The target is a plasmid stabilization system protein from Planctomycetaceae. Its site combines helical surfaces with neighbouring strands, one close to the N terminus.

Target sequence: MARIILTAAAKNDLATIWSYIANDNPTAADKLLAQIDATFDLIRKSSDIGFSVENISPGLRCKPVKRNYLIFYKVSDSDIYIVHVLHAARDYERLFPS

Starting antibody Fv: VH: QVQLVQSGAEVKKPGSSVKVSCKASGGSSKIHAVSWVRQAPGQGLEWMGWIDTFVRKTNYAQKFQGRVIITADESSNTAYMELNSLKSEDTAVYYCAKLDESSIRYSNYYYDTIFSIWGQGTMVTVSS VL: DIVLTQTPLSLPVSLGDQASISCRSSQSLKDFLGYNDLHWYLQKPGQSPKLLIYKASNRLSGVPDRFSGSGSGTDFTLKISRVEAEDLGVYFCSQDLLFSPPTFGAGTKLELK

In silico complex, binder last:
């Protein structure tokens, strides 16, 4: 019964991604967000499918999505907290507490 | 099952500061994100700000920017709101509020700004 | 800031009546995933607010099925099919749409005639 908790930071990330892509192609933006949402469901069903990135932050896991996006999440009390959704080219290590 | 228990009522003079605590107890819910909301007598609810410990960020309503400091101590499962330079118009009940993950059932995901659990409120009276 | 306008501000009822409370937003509350980020709270006299409905139509665990929420975009409704004494108090809608601070409606007082 794992639940997905979308943090305010991750919510901001998704809105940014939508706005960036939808400016040129709203249909492509919708498709990417649907792929991200489907990947949240995969993580909910099996929280171990992402790889561990302890070097970035304790307990942090990462699951890639098409078009070079990364879902960063932590598991707390059997629930899954989506902490960021970012493009792989970003310098994202600076966004996480040490 | 989770409870948010706040510190007791306070009477303050204009120009002073107040620091209200909010401890999560019972159940397994942890302080990950907490908002502070106030309600002046006979008025509606006003969001003051929020802390997110996963990304170590605070966000304050523009009205309170520069006067409010929200912090959290994860080891004691306690959040704090400090309001400085108090004025008579700061007389209000101050609530902490958060998502209690165990109380919601239907969705692929939930925002942590859905306030499913509230503290009991702390009356702060500012008078000369 | 997103303004939420509730109508009516006062709703006198008899026990057993249906009640309907409206919340209108100054902009669409539909987020980028298609969910409506509108929630309903009840505040009884002397108590903290309590969440009833989240994301427009989802009842919180333990909320009686006589409460229902509906609406999309800018127009939302909370309905109570048979008002009971425990339902009396002030109802607030709220929004947590991204890039805006959370805001609340002014409230609707559900009270006996």
């Amino acid at each position: 019964m794992a639940r997905i908790i979308l943090t305010a930071a991750a919510k901001n990330d998704l809105a940014t991604i939508w706005s960036y892509i939808a400016n040129d192609n709203p249909t492509a933006a919708d498709k990417l967000l649907a792929q991200i949402d489907a990947t949240f469901d995969l993580i909910r069903k099996s929280s171990d499918i992402g790889f561990s990135v302890e070097n970035i932050s304790p307990g942090l896991r990462c699951k890639p999505v098409k078009r070079n996006y990364l879902i960063f999440y932590k598991v707390s009390d059997s629930d899954i907290y989506i902490v960021h959704v970012l493009h792989a080219a970003r310098d994202y290590e600076r966004l996480f507490p040490s | 099952q989770v409870q948010l228990v706040q510190s007791g009522a306070e009477v303050k003079k204009p120009g002073s500061s107040v620091k209200v605590s909010c401890k999560a107890s019972g159940g397994s819910s942890k302080i990950h994100a907490v908002s502070w909301v106030r309600q002046a007598p006979g008025q509606g609810l006003e969001w003051m700000g929020w802390i997110d410990t996963f990304v170590r960020k605070t966000n304050y309503a523009q009205k309170f920017q520069g006067r409010v400091i929200i912090t959290a101590d994860e080891s004691s499962n306690t959040a704090y709101m400090e309001l400085n330079s108090l004025k008579s118009e700061d007389t209000a009940v101050y609530y902490c509020a958060k998502l209690d993950e165990s109380s919601i059932r239907y969705s692929n995901y939930y925002y942590d700004t859905i306030f499913s659990i509230w503290g009991q409120g702390t009356m702060v009276t500012v008078s000369s | 800031d997103i303004v939420l306008t509730q109508t009516p501000l006062s709703l006198p009822v008899s026990l057993g009546d249906q009640a309907s409370i409206s919340c209108r937003s100054s902009q669409s509350l539909k987020d980028f995933l298609g969910y409506n980020d509108l929630h309903w709270y009840l505040q009884k006299p002397g108590q903290s607010p309590k969440l009833l409905i989240y994301k427009a139509s989802n009842r919180l665990s333990g909320v009686p099925d006589r409460f229902s929420g509906s609406g999309s975009g800018t127009d939302f409704t909370l309905k109570i099919s048979r008002v009971e004494a425990e339902d009396l108090g002030v109802y607030f809608c709220s929004q947590d749409l991204l890039f805006s601070p959370p805001t609340f409606g002014a409230g609707t007082k559900l009270e006996l005639k």

All structures and binding effects here are computed predictions, not experimental measurements. Numbering is sequential along each chain. Binder residues are marked VH or VL; unmarked residues are the target's. Each candidate is compared with the parent sequence, the best design so far, and only improvements carry forward.

True or false: VH N108R with VL F32W would boost predicted affinity. VH Asn108 grazes Ile4, Asp41 and Arg44; VL Phe32 lies against Lys11, Leu14, Ala15, Trp18 and Leu33.

Result: False; predicted affinity stays about level, and the parent sequence stands. No reliable pose shows how the larger side chains fit.

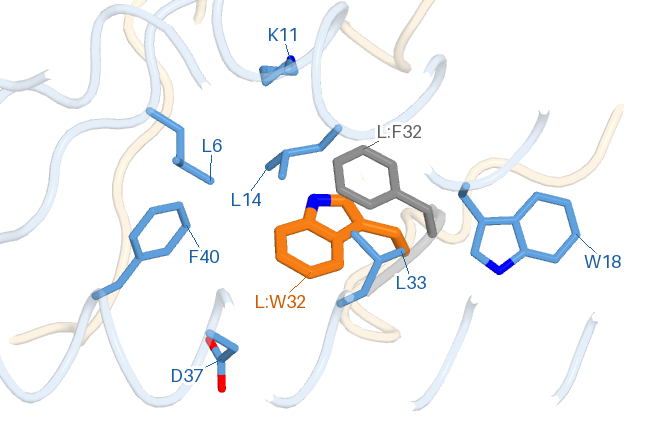
VL F32W near Leu14, Trp18 and Leu33, with the old side chain gray, the new orange and target residues blue. Only one of the repeated predictions is pictured each time, with dashes for its possible hydrogen bonds; the description keeps to bonds found in a majority of the models.

True or false: VH Y109W/Y111A strengthens modelled binding. In CDR-H3, VH Tyr109 touches Ile4, Leu6, Asp37 and Phe40, and VH Tyr111 touches Leu6 and Lys11.

Result: False; modelled binding gets weaker. The pose is uncertain, but alanine may sacrifice packing, or tryptophan may crowd its neighbours.

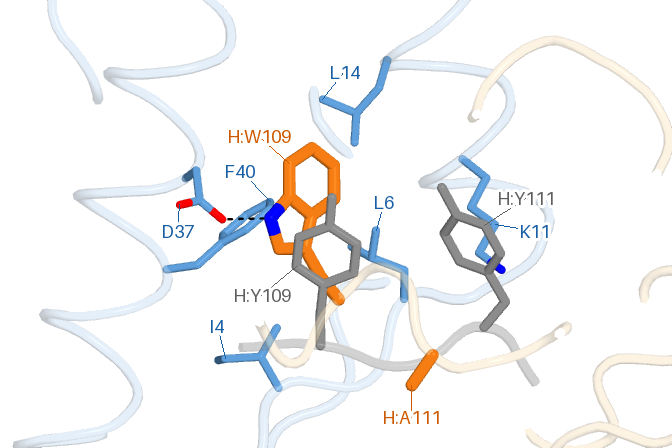
VH Y109W/Y111A near Ile4, Leu6, Lys11 and Phe40.

Categorise VH N108F/Y111R with VL F32L: affinity-enhancing, affinity-reducing, or affinity-neutral. VH Asn108 skims Ile4, VH Tyr111 meets Leu6 and Lys11, and VL Phe32 covers the helical patch around Leu14.

Result: Affinity-reducing, as modelled. The new contacts are unresolved, though arginine near Lys11 could bring like charges together.

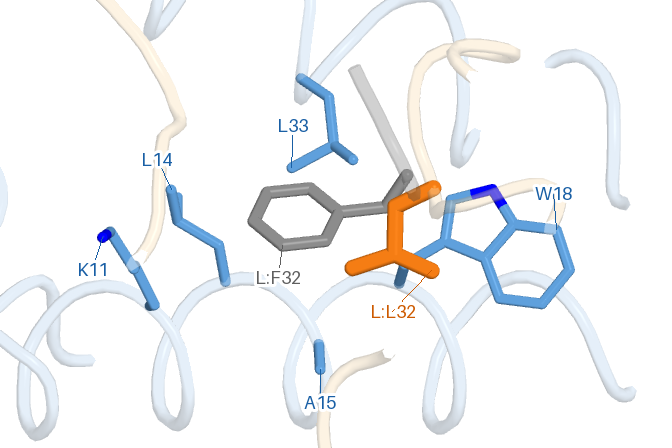
VL F32L near Leu14, Ala15 and Trp18.

Suppose VH V55Y and VL L33W were present. VH Val55 brushes Ala9, Val83, His84 and Pro97; VL Leu33 just reaches the target's Leu33. Would this become a poorer binder?

Result: Yes, a poorer one is predicted. No dependable pose emerges; these margins may lack room for large rings.

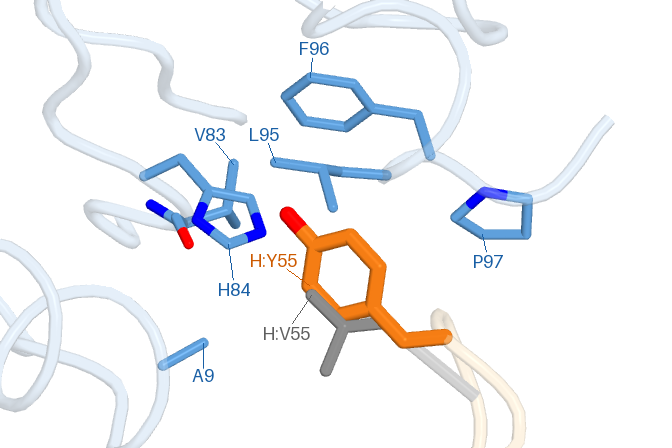
VH V55Y, overlaid on the earlier pose, near Val83, His84 and Pro97.

True or false: VH A33P would boost predicted affinity. This CDR-H1 alanine has no consistent target contact.

Result: False; predicted affinity goes down. Contacts offer no explanation and the pose is unsettled, though proline could distort the loop's backbone.

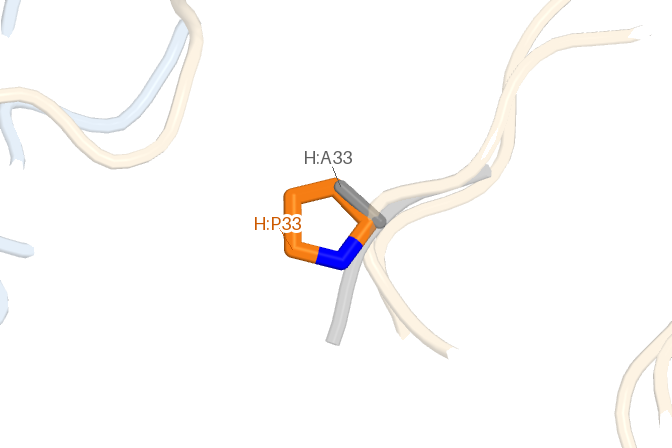
VH A33P, overlaid on the earlier pose, with no target residue close enough to draw.

True or false: VH S28E/Y111R with VL D96Q/L97F strengthens modelled binding. VH Ser28 grazes Asp77. Lys11 meets VH Tyr111, shares a backbone hydrogen bond with VL Asp96 and brushes VL Leu97.

Result: False; modelled binding weakens. The geometry is uncertain, but adding an acid near Asp77 and making Lys11's surroundings more positive could both be unfavorable.

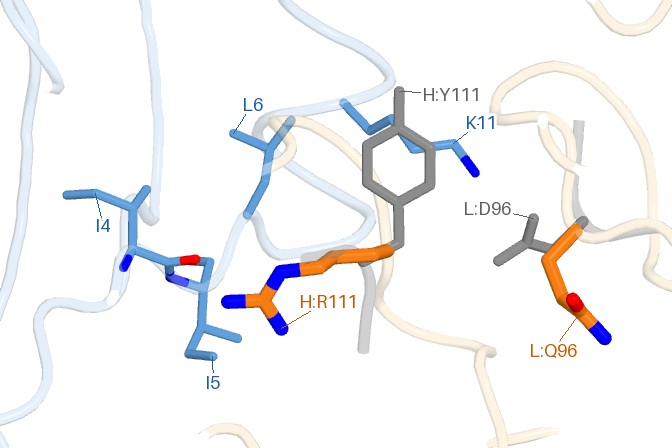
VH Y111R and VL D96Q, overlaid on the earlier pose, near Leu6 and Lys11.

Categorise VL F99H: affinity-enhancing, affinity-reducing, or affinity-neutral. This CDR-L3 phenylalanine rests on Asn12 and Ala15.

Result: Predicted to be affinity-reducing. Histidine cannot be placed reliably, but may be too polar for the surface around Ala15.

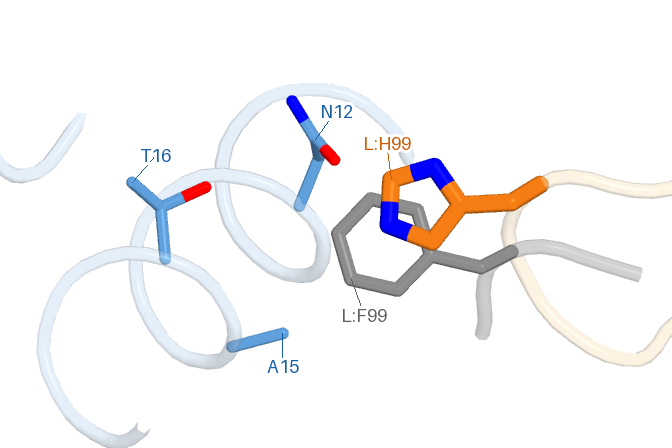
VL F99H near Asn12, Ala15 and Thr16.

Suppose VH F54I/R56N/I104L/Y110F were present. VH Phe54 touches Lys74, Tyr81 and Val83, VH Arg56 touches Pro97, and VH Ile104 has no steady partner. VH Tyr110 lies against Arg3 and Ile5 and pairs backbones with Leu6. Would this become a poorer binder?

Result: No, a better one is predicted, and all four changes carry forward. VH Ile54 keeps the same partners, while VH Asn56 only grazes Pro97. Backbone hydrogen bonds appear from VH Leu104 to Arg3, VH Phe110 to Ile4, and VH Asp112 to Leu6 and Ala8, although VL Phe32 loses Trp18. Fuller pairing with the N-terminal strand may explain the gain, but no single change can be credited.

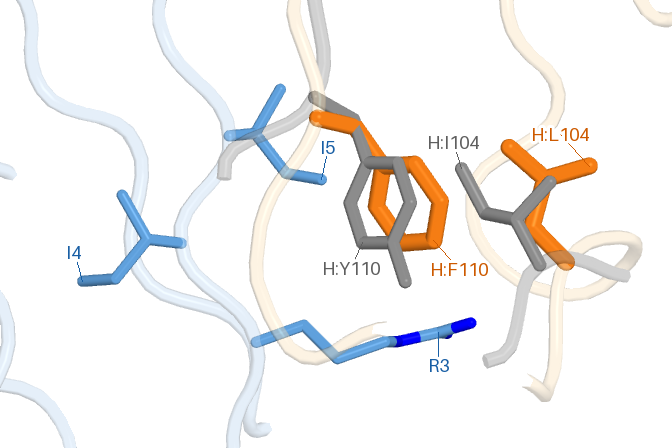
VH I104L/Y110F near Arg3, Ile4 and Ile5.

True or false: VH E101W/D112L would boost predicted affinity. VH Glu101 touches Ile5 and hydrogen-bonds with Arg3 and Tyr81; VH Asp112 bonds to the Leu6 and Ala8 backbones.

Result: False; predicted affinity falls sharply. The pose is unresolved, but tryptophan may crowd the strand and forfeit the Tyr81 bond.

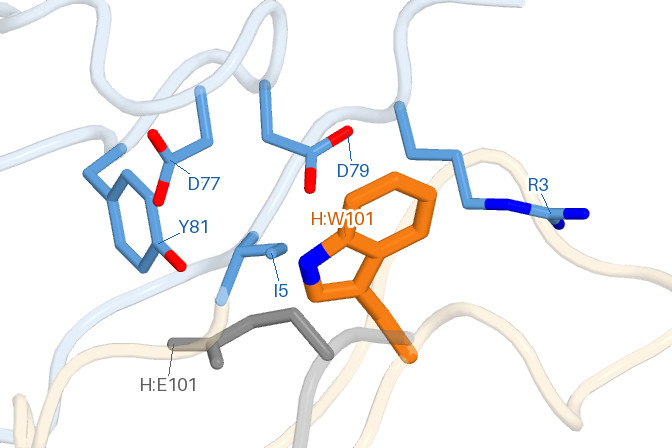
VH E101W near Arg3, Ile5 and Tyr81.

True or false: VH D112N with VL F32I/L97Q strengthens modelled binding. VH Asp112 lies along Leu6, Thr7 and Ala8. VL Phe32 now touches Leu14, Leu33 and Asp37, and VL Leu97 has a backbone hydrogen bond to Lys11.

Result: False; modelled binding gets much weaker. Lost aromatic packing against the helices may contribute, though no trustworthy pose confirms it.

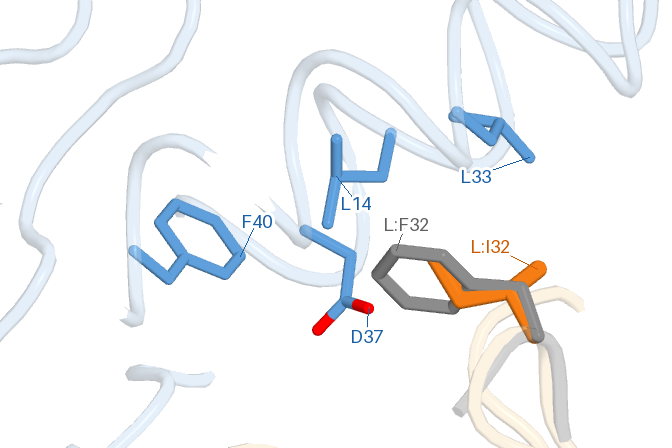
VL F32I, overlaid on the earlier pose, near Leu14, Leu33 and Asp37.

Categorise VH N59K/Y111S with VL L33V/S100T: affinity-enhancing, affinity-reducing, or affinity-neutral. VH Asn59 skims Asn12, and VL Ser100 skims Lys11. VH Tyr111 rests on Leu6 and Lys11, and VL Leu33 on Asp37.

Result: Strongly affinity-reducing, as computed. The new contacts are unknown; the smaller serine and valine may leave gaps.

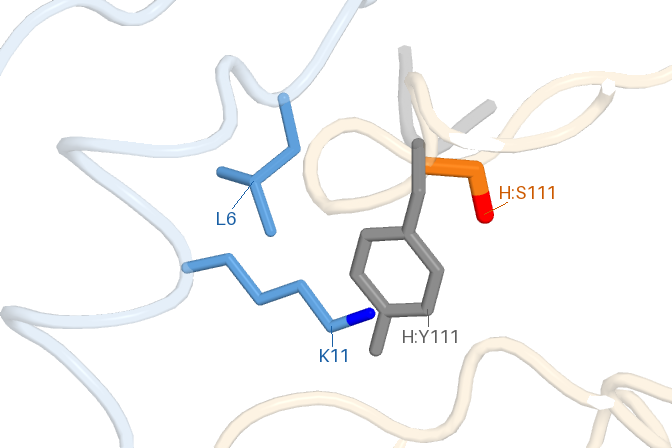
VH Y111S, overlaid on the earlier pose, near Leu6 and Lys11.

Suppose VH W50F/D112L were present. VH Trp50 touches Ala8, whose backbone hydrogen-bonds with VH Asp112. Would this become a poorer binder?

Result: Yes, a far poorer one is predicted. Both changes could loosen the hold around Ala8, but the pose is uncertain.

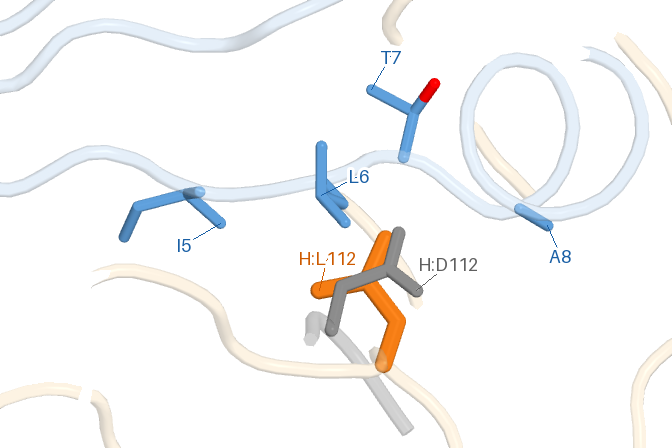
VH D112L near Leu6, Thr7 and Ala8.

True or false: VH Y111F with VL L33I would boost predicted affinity. The tyrosine contacts Leu6 and Lys11; the leucine contacts Asp37.

Result: False; predicted affinity drops steeply. No reliable pose explains this, but the tyrosine's hydroxyl or the leucine's shape may matter.

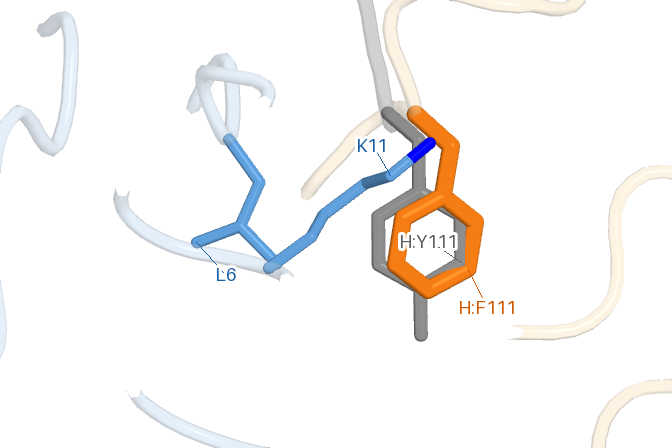
VH Y111F near Leu6 and Lys11.

True or false: VH N108D with VL F99M strengthens modelled binding. VH Asn108 now pairs backbones with Ile4 and touches Arg44; VL Phe99 touches Ala15 and Trp18.

Result: True, modelled binding improves, and both changes are kept. VH Asp108 only grazes Ile4, and VL Met99 only grazes Asn12. However, VH Tyr106 gains contact with Met1, and VH Tyr109 settles against Asp37 and bonds to its backbone, so the benefit may be indirect.

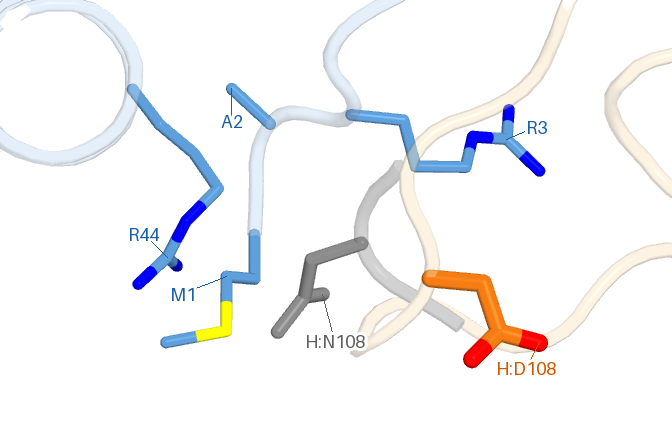
VH N108D near Met1, Arg3 and Arg44.

Categorise VH F115L: affinity-enhancing, affinity-reducing, or affinity-neutral. This CDR-H3 phenylalanine makes no lasting target contact.

Result: Predicted to be affinity-enhancing, so it joins the parent sequence. Leucine also lacks a steady partner, while VL Leu98 gains contact with Ala8. The smaller side chain may let the loops settle differently.

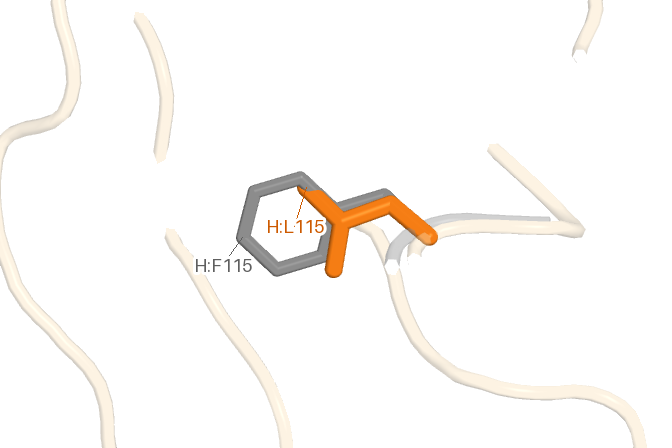
VH F115L, with no target residue close enough to draw.

Suppose VH H32R/Y109H/D112M were present. VH His32 touches Tyr81; VH Tyr109 touches Ile4 and Phe40 and hydrogen-bonds with Asp37; VH Asp112 touches Thr7 and bonds with Leu6 and Ala8. Would this become a poorer binder?

Result: No, a better one is predicted, and all three changes are kept. VH Arg32 forms a salt bridge with Asp77 and hydrogen bonds with Ser76 and Tyr81. VH His109 retains Ile4, Phe40 and a bond to Asp37. VH Met112 loses the Ala8 bond but keeps Leu6 pairing and adds Ile5 and Tyr81. Charge pairing and nonpolar packing plausibly outweigh contacts lost by VL Phe32 and VL Leu98, though the changes are not tested separately.

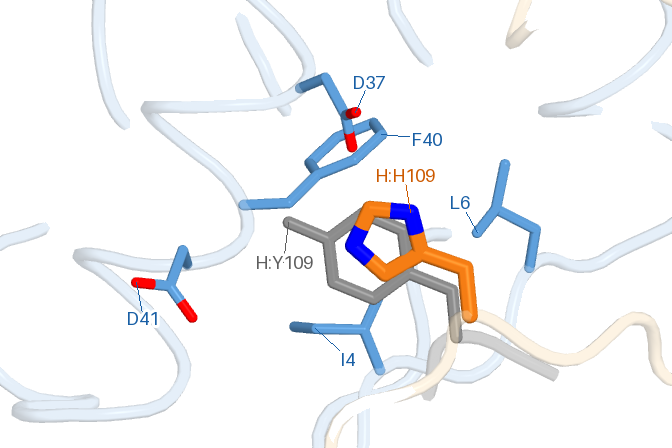
VH Y109H near Ile4, Asp37 and Phe40.

True or false: VL L33R would boost predicted affinity. This CDR-L1 leucine now lies against Leu14 and Asp37.

Result: False; predicted affinity falls sharply. Arginine forms a salt bridge with Asp37 but loses Leu14, which VL Phe32 picks up along with the target's Leu33. The bridge may not repay the cost of placing a charge beside a hydrophobic patch.

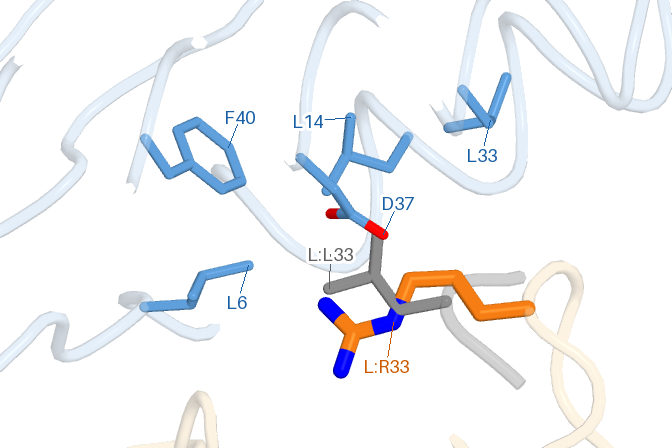
VL L33R near Leu14, Leu33 and Asp37.

The best design carries VH H32R/F54I/R56N/I104L/N108D/Y109H/Y110F/D112M/F115L and VL F99M. It is predicted to bind far better than the start, with moderate confidence in its interface.

Final sequence: VH: QVQLVQSGAEVKKPGSSVKVSCKASGGSSKIRAVSWVRQAPGQGLEWMGWIDTIVNKTNYAQKFQGRVIITADESSNTAYMELNSLKSEDTAVYYCAKLDESSLRYSDHFYMTILSIWGQGTMVTVSS VL: DIVLTQTPLSLPVSLGDQASISCRSSQSLKDFLGYNDLHWYLQKPGQSPKLLIYKASNRLSGVPDRFSGSGSGTDFTLKISRVEAEDLGVYFCSQDLLMSPPTFGAGTKLELK

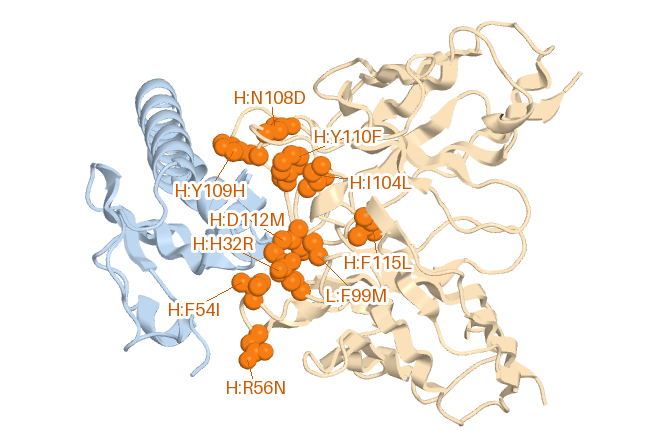
The final complex, with the target pale blue, the binder pale orange and changed side chains as orange spheres.

The predictions favor a CDR-H3 running along the target's N-terminal strand, with nonpolar VH Phe110 and VH Met112 pairing backbones with it. Nearby, they favor VH Glu101 bonding to Tyr81, VH Tyr111 against Leu6 and Lys11, and a hydrogen-bonding ring at VH 109 between Phe40 and Asp37. Complementary charges flank this core: VH Lys30 and VH Arg32 meet Asp77, while VL Asp37 and VL Asp96 meet Lys11. Hydrophobic VH Trp50, VL Phe32 and VL Leu33 cover the helical surface, and leucine is preferred to phenylalanine at VH 115, away from the target.

Single changes argue against proline at VH 33, histidine at VL 99 and arginine at VL 33. Every candidate replacing VH Tyr111 also has weaker predicted binding, although each carries other changes too.